Target, a DsrE/DsrF-like family protein from Pseudoxanthobacter (possibly one domain of it): MATGAARPIPAPPLRRTLASIAALALATFAMPNAAVAASKAATEAPSSRPGDKVYILIGQHDPIKFSNALKAGGDFLAAGSGKGRVFEIALTGRGILLAIPGSTTAQRDYIAAKRAHPELRLLVCKETADVLQKANKRRIPYLPGVRIAPCRDLLANYSKDGYQRALGF

Starting design, a 68-residue minibinder: MLTKEELYEIMKKHNPDLIEEFDPETIKYEALDDGSLEASAVSKDGSRIAYLFIDPDGDSFIFIEPAD

The two are predicted to dock like this:
């Protein structure tokens, strides 16, 4: 299958700086210093509380980004256990390939993350899934626990439902 | 190593009606880190891109989207 012995160099858009997303959670970390600053700017803002709903969009077949998102999502959910947190990975475009069984070994990370954190969600864009099925003239199976749902207004619906978008993956 | 002709024939097998619209001279491919292969071709009028994905187990999928 591969044309040579050398594997492509993995080059995620941001190396291990996924800790930067944890730095968003570290906004609560500023609480120890907040005696000084945050009191006024965050009068109504839940600056002392983590965001409860987070999503990420993956629009390409990027197993490394998928694994990184799963790890970050698991950490986010663990840090807010019992607080009703939700982490959703929305697969659009070619990203839906990540949810097809056997498409990548990164799916082991999904199985483990979903088992550890049932509130972790994986969404497959229905419109894209329909296009894929039509182009391939066969039924396309998806991983267990995947939600296939319309995605035409996905970003608007996330905003309306109080989700914040994870960045930096 | 798959040749452009071999890639074109795989894409044709998936969707013979649509593949006639794609230019074999535009075929590109790359091996991904997990052993999968992604190939692409642009339509003759330039309006669409077809992607062929071959997973590590050898199963394959074609995906067609607008060209940007």
């Amino acid at each position: 299958m591969a044309t040579g012995a050398a594997r492509p160099i993995p080059a995620p858009p941001l190396r291990r700086t996924l800790a930067s997303i944890a730095a968003l959670a570290l906004a609560t970390f500023a609480m120890p210093n907040a005696a000084v600053a945050a009191s006024k700017a965050a009068t109504e803002a839940p600056s002392s509380r983590p965001g409860d709903k987070v999503y990420i969009l993956i629009g390409q077949h990027d197993p490394i980004k998928f694994s990184n998102a799963l790890k970050a999502g698991g950490d986010f959910l663990a840090a807010g256990s019992g607080k009703g947190r939700v982490f959703e990975i929305a697969l659009t475009g070619r990203g839906i390939l990540l949810a097809i069984p056997g498409s990548t070994t990164a799916q082991r990370d999904y199985i483990a993350a979903k088992r550890a954190h049932p509130e972790l969600r994986l969404l497959v864009c229905k419109e894209t899934a329909d296009v894929l099925q039509k182009a391939n003239k066969r039924r396309i199976p998806y991983l267990p626990g995947v939600r296939i749902a319309p995605c035409r207004d996905l970003l608007a619906n996330y905003s309306k439902d109080g989700y914040q978008r994870a960045l930096g993956f | 190593m798959l040749t452009k002709e071999e890639l074109y024939e795989i894409m044709k097998k998936h969707n013979p009606d649509l593949i006639e619209e794609f230019d074999p001279e535009t075929i590109k491919y790359e091996a991904l880190d997990d052993g999968s292969l992604e190939a692409s071709a642009v339509s003759k009028d330039g309006s669409r891109i077809a992607y062929l994905f071959i997973d590590p187990d050898g199963d394959s999928f074609i995906f067609i989207e607008p060209a940007d």

The target site comprised helical residues, including Arg94, Leu97 and a stretch from Thr128 to Asn136, bordered by loops bearing His61, Ile100 to Thr104, and Lys137 to Pro141. All structures, and every gain, loss or tie described here, were computed rather than measured.

Modeling suggested that, upon p.Leu32Phe/p.Asp34Ser/p.Asp59Pro, the binder lost affinity for the target. Neither this variant nor the starting design could be placed reliably on the target, so contacts offered no explanation.

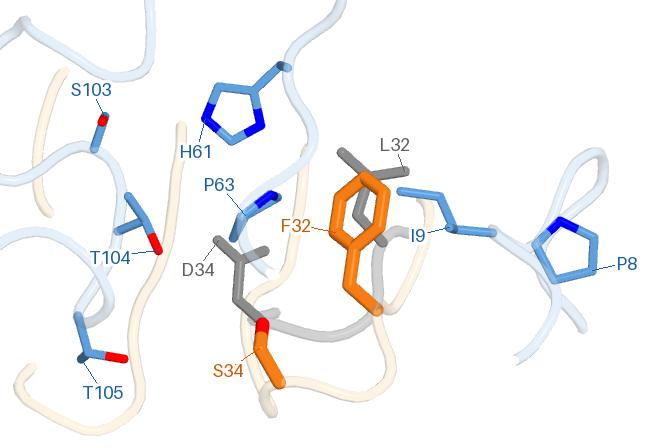
Substitutions p.Leu32Phe/p.Asp34Ser with target His61, Pro63 and Thr104, showing old side chains in gray, new ones in orange and target residues in blue. Each close-up shows one of several predicted models, with close polar atoms joined by dashes; the text goes by what most predictions agree on, which may be fewer bonds.

For the binder carrying p.Ser60Glu, in strand 4, the predicted association was on par with the running best. Its placement remained uncertain, and the starting design was kept.

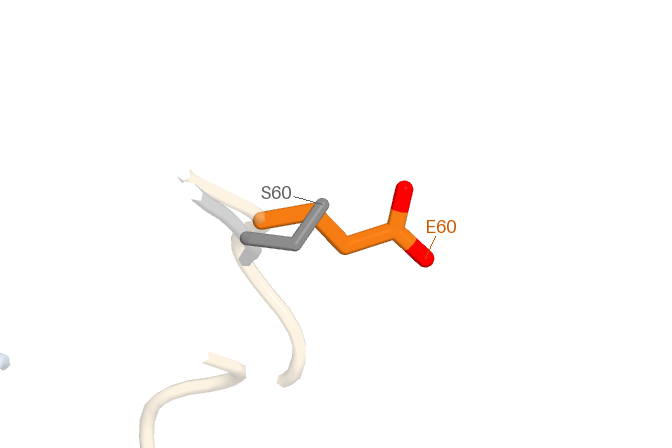
Substitution p.Ser60Glu, with no target residue near enough to draw.

Once p.Leu32Phe/p.Ile62Leu was made, the modeled interaction was strengthened, and both substitutions were carried forward. A defined complex emerged, with Phe32 in strand 1 against target His61 and the backbone of Leu62 in strand 4 hydrogen-bonded to target Asn136.

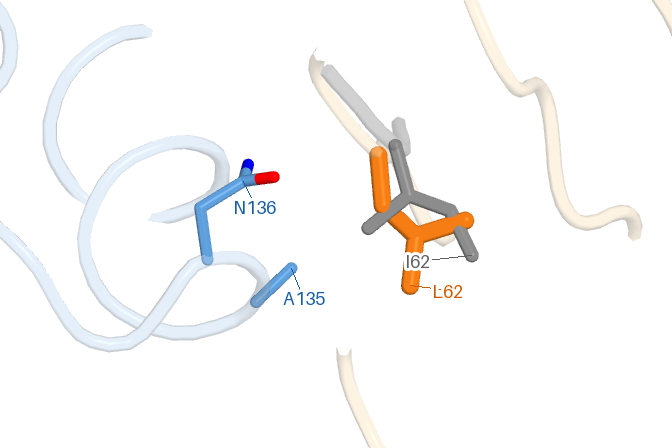
Substitution p.Ile62Leu with target Ala135 and Asn136.

With the running best as the baseline, p.Phe32Leu lowered predicted affinity. This reversion lost the contact with target His61, and the binder moved. The aromatic ring probably offered the imidazole a better surface than leucine could, although it had not sufficed alongside the other substitutions of the first step. Phe32 stayed.

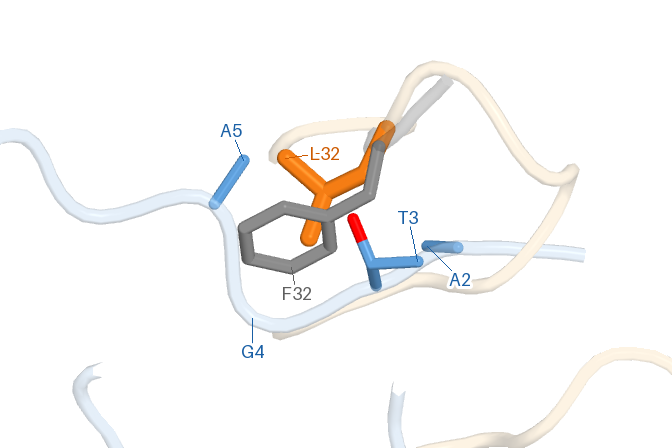
Substitution p.Phe32Leu with target Ala2 to Ala5, the old binder superposed on the new pose.

Modeling suggested that, upon p.His14Ile, the binder gained affinity, and this became the running best. In helix 1, a hydrogen bond to target Asn136 gave way to packing against the same residue, while the binder resettled and its Asn15 met target Lys137. A snug nonpolar contact may have been worth more than a hydrogen bond that competed with water.

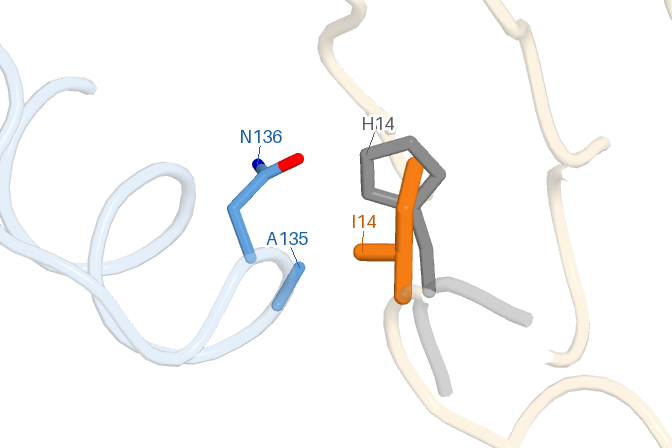
Substitution p.His14Ile with target Ala135 and Asn136.

For the binder carrying p.Tyr51Glu/p.Asp55Leu/p.Glu65Tyr, the predicted association was disfavored relative to the running best. Tyr51 had lain against target Arg94 and Glu65 had formed a salt bridge with it; now Glu51 supplied the bridge, and Tyr65 the packing and a hydrogen bond. Leu55 reached target Ser103, but the binder shifted and its Glu38 lost a salt bridge to Arg94. The arrangement of partners around that arginine seemed to matter.

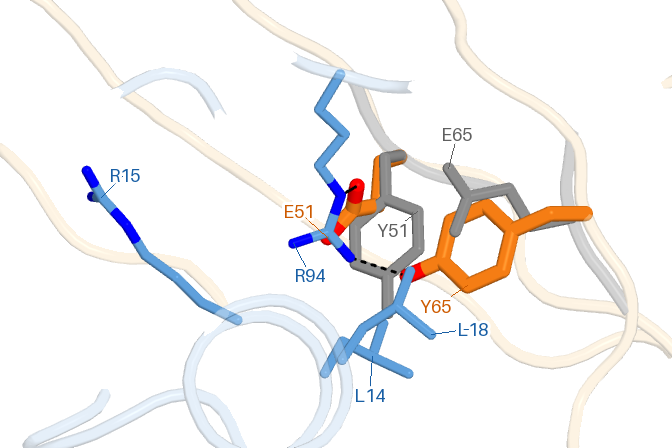
Substitutions p.Tyr51Glu/p.Glu65Tyr with target Arg15 and Arg94, the old binder superposed on the new pose.

Once p.Phe53Leu/p.Asp59Ala was made, the modeled interaction was severely undermined. In strand 3, Leu53 kept the phenylalanine's contacts with target His61 and Leu97 but not Ser103, while Ala59 gave up a salt bridge to target Arg138. Either loss could have contributed, and new contacts in the altered pose did not compensate.

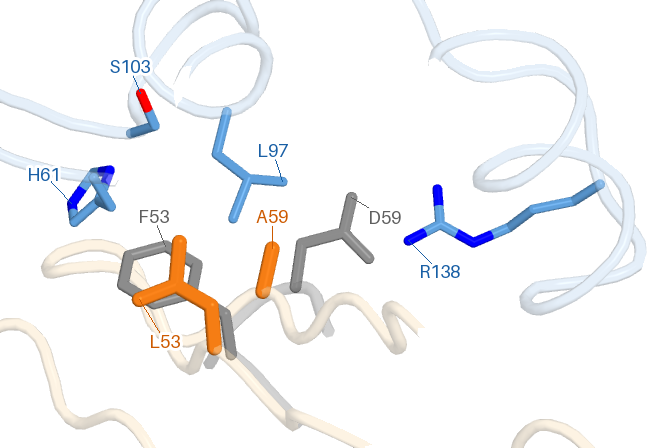
Substitutions p.Phe53Leu/p.Asp59Ala with target His61, Leu97, Ser103 and Arg138.

Against the same baseline, p.Ile14Thr/p.Asp55Leu/p.Leu62Tyr sharply lowered predicted affinity. The smaller, polar Thr14 no longer held target Asn136, and binder Asn15 left target Lys137, plausibly undoing the earlier gain. Leu55 lay against target Gly102, and Tyr62 kept the backbone bond to Asn136, but neither could be cleared of blame.

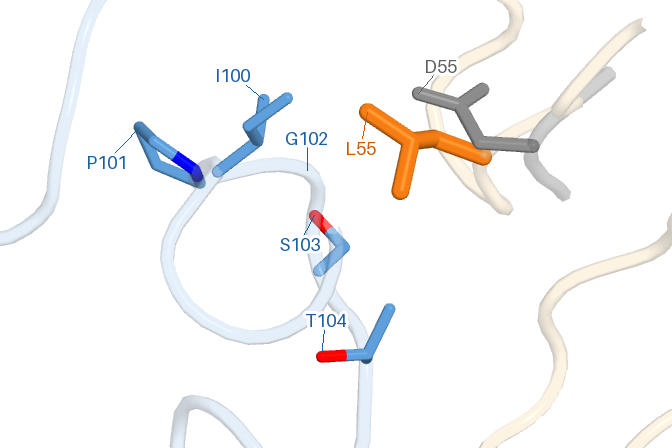
Substitution p.Asp55Leu with target Ile100 to Thr104.

Modeling suggested that, upon p.Tyr51Arg/p.Pro56Leu/p.Glu65Gln, the binder lost much of its affinity. Arg51 brought a positive charge beside target Arg94 just as Gln65 gave up the salt bridge, a likely electrostatic penalty. Loop residue 56 traded contact with target Ser103 for Thr104 and a backbone hydrogen bond to Gly102, which was not enough.

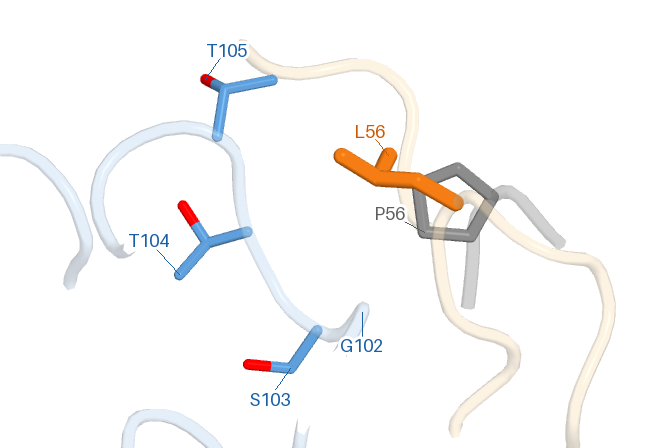
Substitution p.Pro56Leu with target Gly102 to Thr105.

For the binder carrying p.Phe53Ile, the computed association was weaker than for the running best. Isoleucine kept target Leu97 but lost His61 and Ser103, suggesting that a short, branched side chain could not span this patch as a flat ring did.

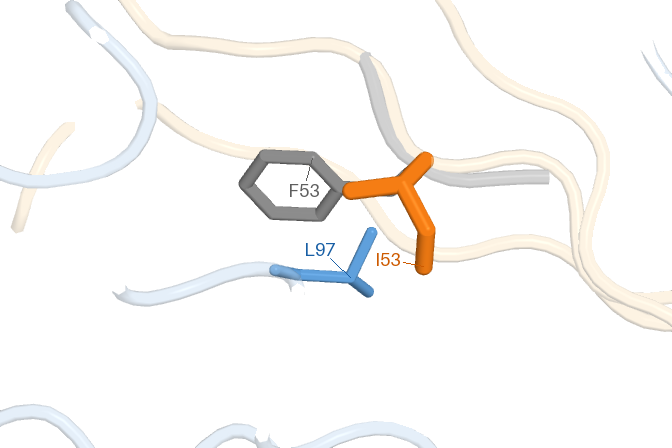
Substitution p.Phe53Ile with target Leu97, the old binder superposed on the new pose.

Once p.Phe53Ala/p.Phe61Glu/p.Phe63Val was made, the modeled interaction was badly undermined, and the binder could no longer be placed reliably. All three rings had touched target Leu97. In strand 4, Phe61 had also covered target Ile100, Arg138 and Ile140, and Phe63 target Arg94, Ile96 and Leu132. Shrinking two and charging the third presumably dismantled the interface's hydrophobic center.

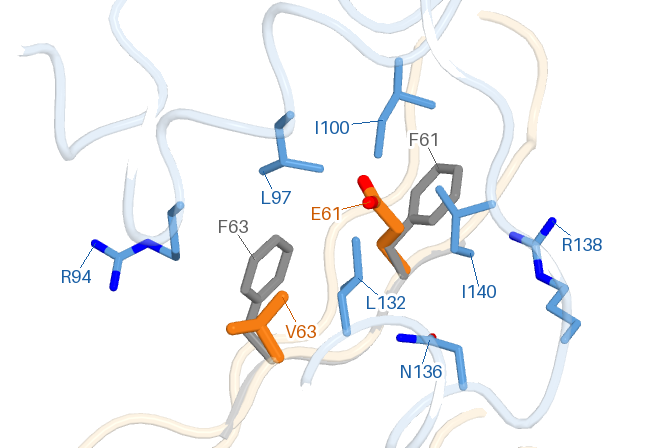
Substitutions p.Phe61Glu/p.Phe63Val with target Arg94, Leu97, Ile100, Leu132 and Ile140, the variant superposed on the earlier pose.

Relative to the running best, p.Phe61Tyr/p.Leu62Val/p.Phe63Leu lowered predicted affinity. Tyr61 and Leu63 both lost target Leu97, and Leu63 also exchanged target Ile96 for Thr128. Val62 kept the backbone bond, but binder Glu65 lost its salt bridge to target Arg94. No single cause could be assigned.

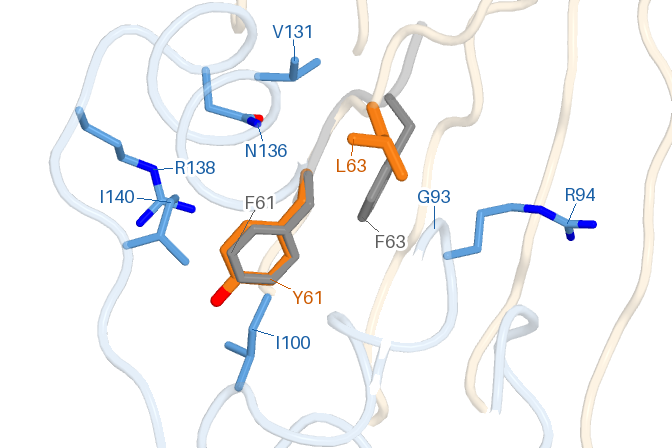
Substitutions p.Phe61Tyr/p.Phe63Leu with target Arg94, Ile100, Val131, Arg138 and Ile140.

Modeling suggested that, upon p.Phe53His/p.Asp55Asn/p.Asp57Ala, the binder gained affinity, and all three were carried forward. In a changed pose, His53 kept a ring against target His61 and Leu97, though not Ser103. Asn55 settled against target Gly102, which Asp55 had only grazed, and residue 57 still just brushed it. Removing two carboxylates beside this uncharged loop may have eased desolvation, but no substitution was isolated.

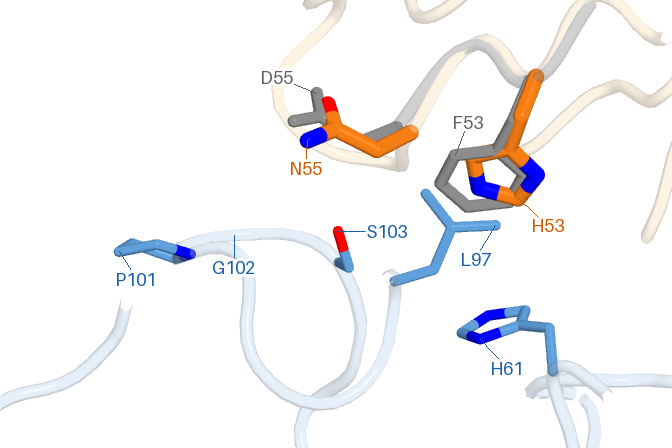
Substitutions p.Phe53His/p.Asp55Asn with target His61, Leu97 and Pro101 to Ser103.

For the binder carrying p.Asp33Ser/p.Phe63Leu/p.Ile64Pro, the predicted association was favored, making it the running best. Leu63 left target Ile96 and Leu97 for Thr128 and Val131, keeping Arg94 and Leu132. Pro64 nestled against target Val131 and Ala135, which isoleucine had only skimmed, and Ser33 came lightly against target Ile64 and Thr105. As the binder shifted, its Phe61 reached target Asn136 and its Glu65 hydrogen-bonded to the Arg94 backbone. Since Leu63 had also appeared in a losing variant, any benefit from it may have depended on its neighbors.

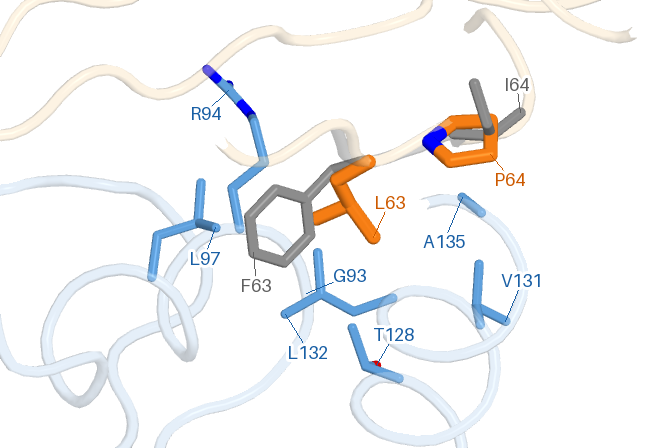
Substitutions p.Phe63Leu/p.Ile64Pro with target Arg94, Thr128, Val131, Leu132 and Ala135, the old binder superposed on the new pose.

Once p.Ser40Ala was made, the modeled interaction was preserved, despite some movement of the binder. Neither side chain at this strand 2 position engaged the target consistently, and serine was kept.

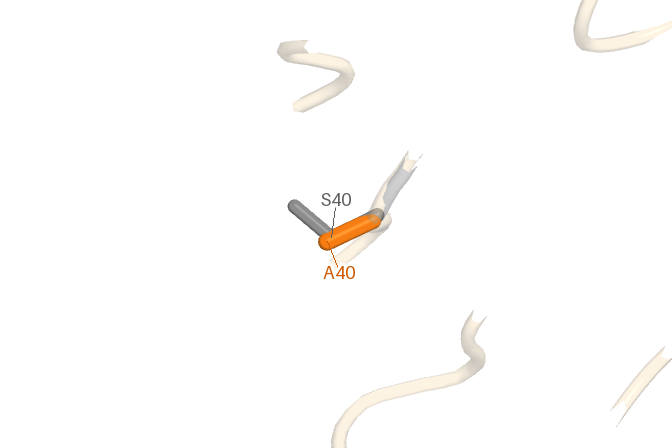
Substitution p.Ser40Ala, the old binder superposed on the new pose, with no target residue near enough to draw.

With the running best as the baseline, p.Tyr29Gln left predicted affinity about the same. This strand 1 position made no lasting target contact with either residue, and tyrosine stayed.

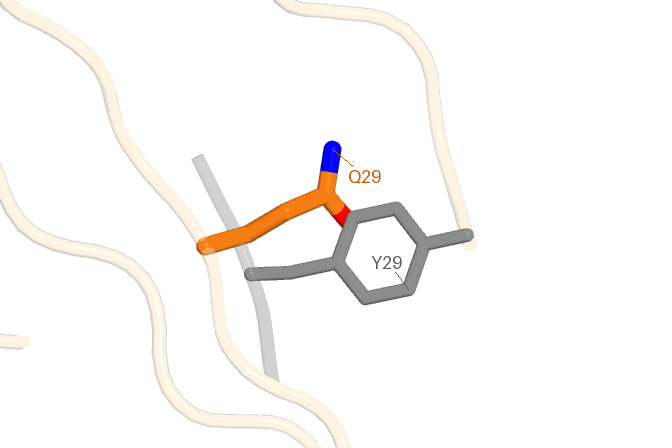
Substitution p.Tyr29Gln, with no target residue near enough to draw.

Modeling suggested that, upon p.Pro16Phe/p.Leu62Ile/p.Leu63Phe, the binder lost a great deal of affinity. Phe63 regained target Ile96 and Leu97 but left Val131, and Ile62 kept the backbone bond. In helix 2, Phe16 lost proline's faint contact with target Lys137, and the displaced binder's Ile14 and Asn15 let go of target Ala135 to Lys137. Losing that edge plausibly outweighed the added central packing.

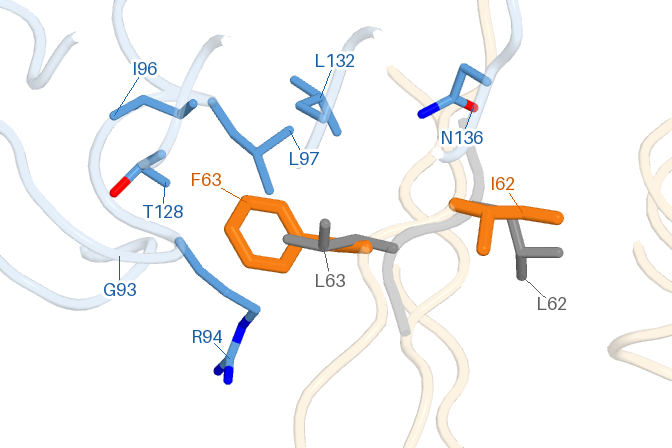
Substitutions p.Leu62Ile/p.Leu63Phe with target Arg94, Ile96, Leu97, Leu132 and Asn136, the old binder superposed on the new pose.

The best design overall was therefore the one completed by p.Asp33Ser/p.Phe63Leu/p.Ile64Pro, with a confidently modeled interface and far better predicted binding than the start: MLTKEELYEIMKKINPDLIEEFDPETIKYEAFSDGSLEASAVSKDGSRIAYLHINPAGDSFLLPEPAD

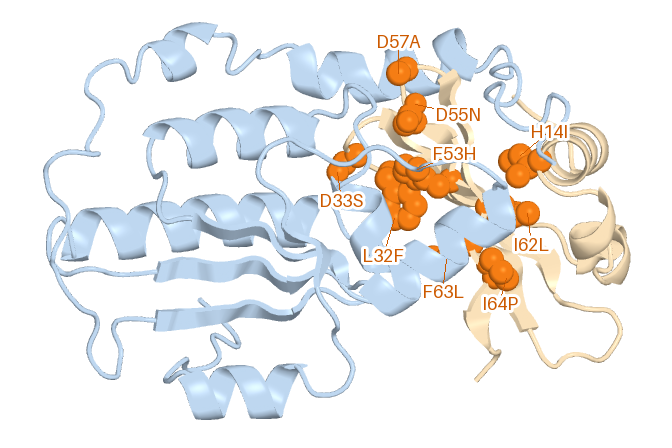
The final complex, with the target in pale blue, the binder in pale orange and side chains differing from the start as orange spheres.

The predictions favored a hydrophobic strand 4, with binder Phe61 over target Ile100, Arg138 and Ile140, and Leu63 and Pro64 along the target helix from Thr128 to Ala135. They favored rings at binder positions 32 and 53, facing target His61, and an acidic and aromatic surround for target Arg94, provided by Glu38, Glu65 and Tyr51. At the edges, target Asn136 was best served by the binder's nonpolar Ile14 and the backbone of Leu62, with Asn15 alongside, and the target's Gly102 loop by the uncharged Asn55, Pro56 and Ala57.

The predictions disfavored leucine at binder position 32 and isoleucine at 53. On evidence from combined substitutions only, they also argued against positive charge beside target Arg94, stripping the central hydrophobic side chains, and loosening the hold of binder residues 14 and 15.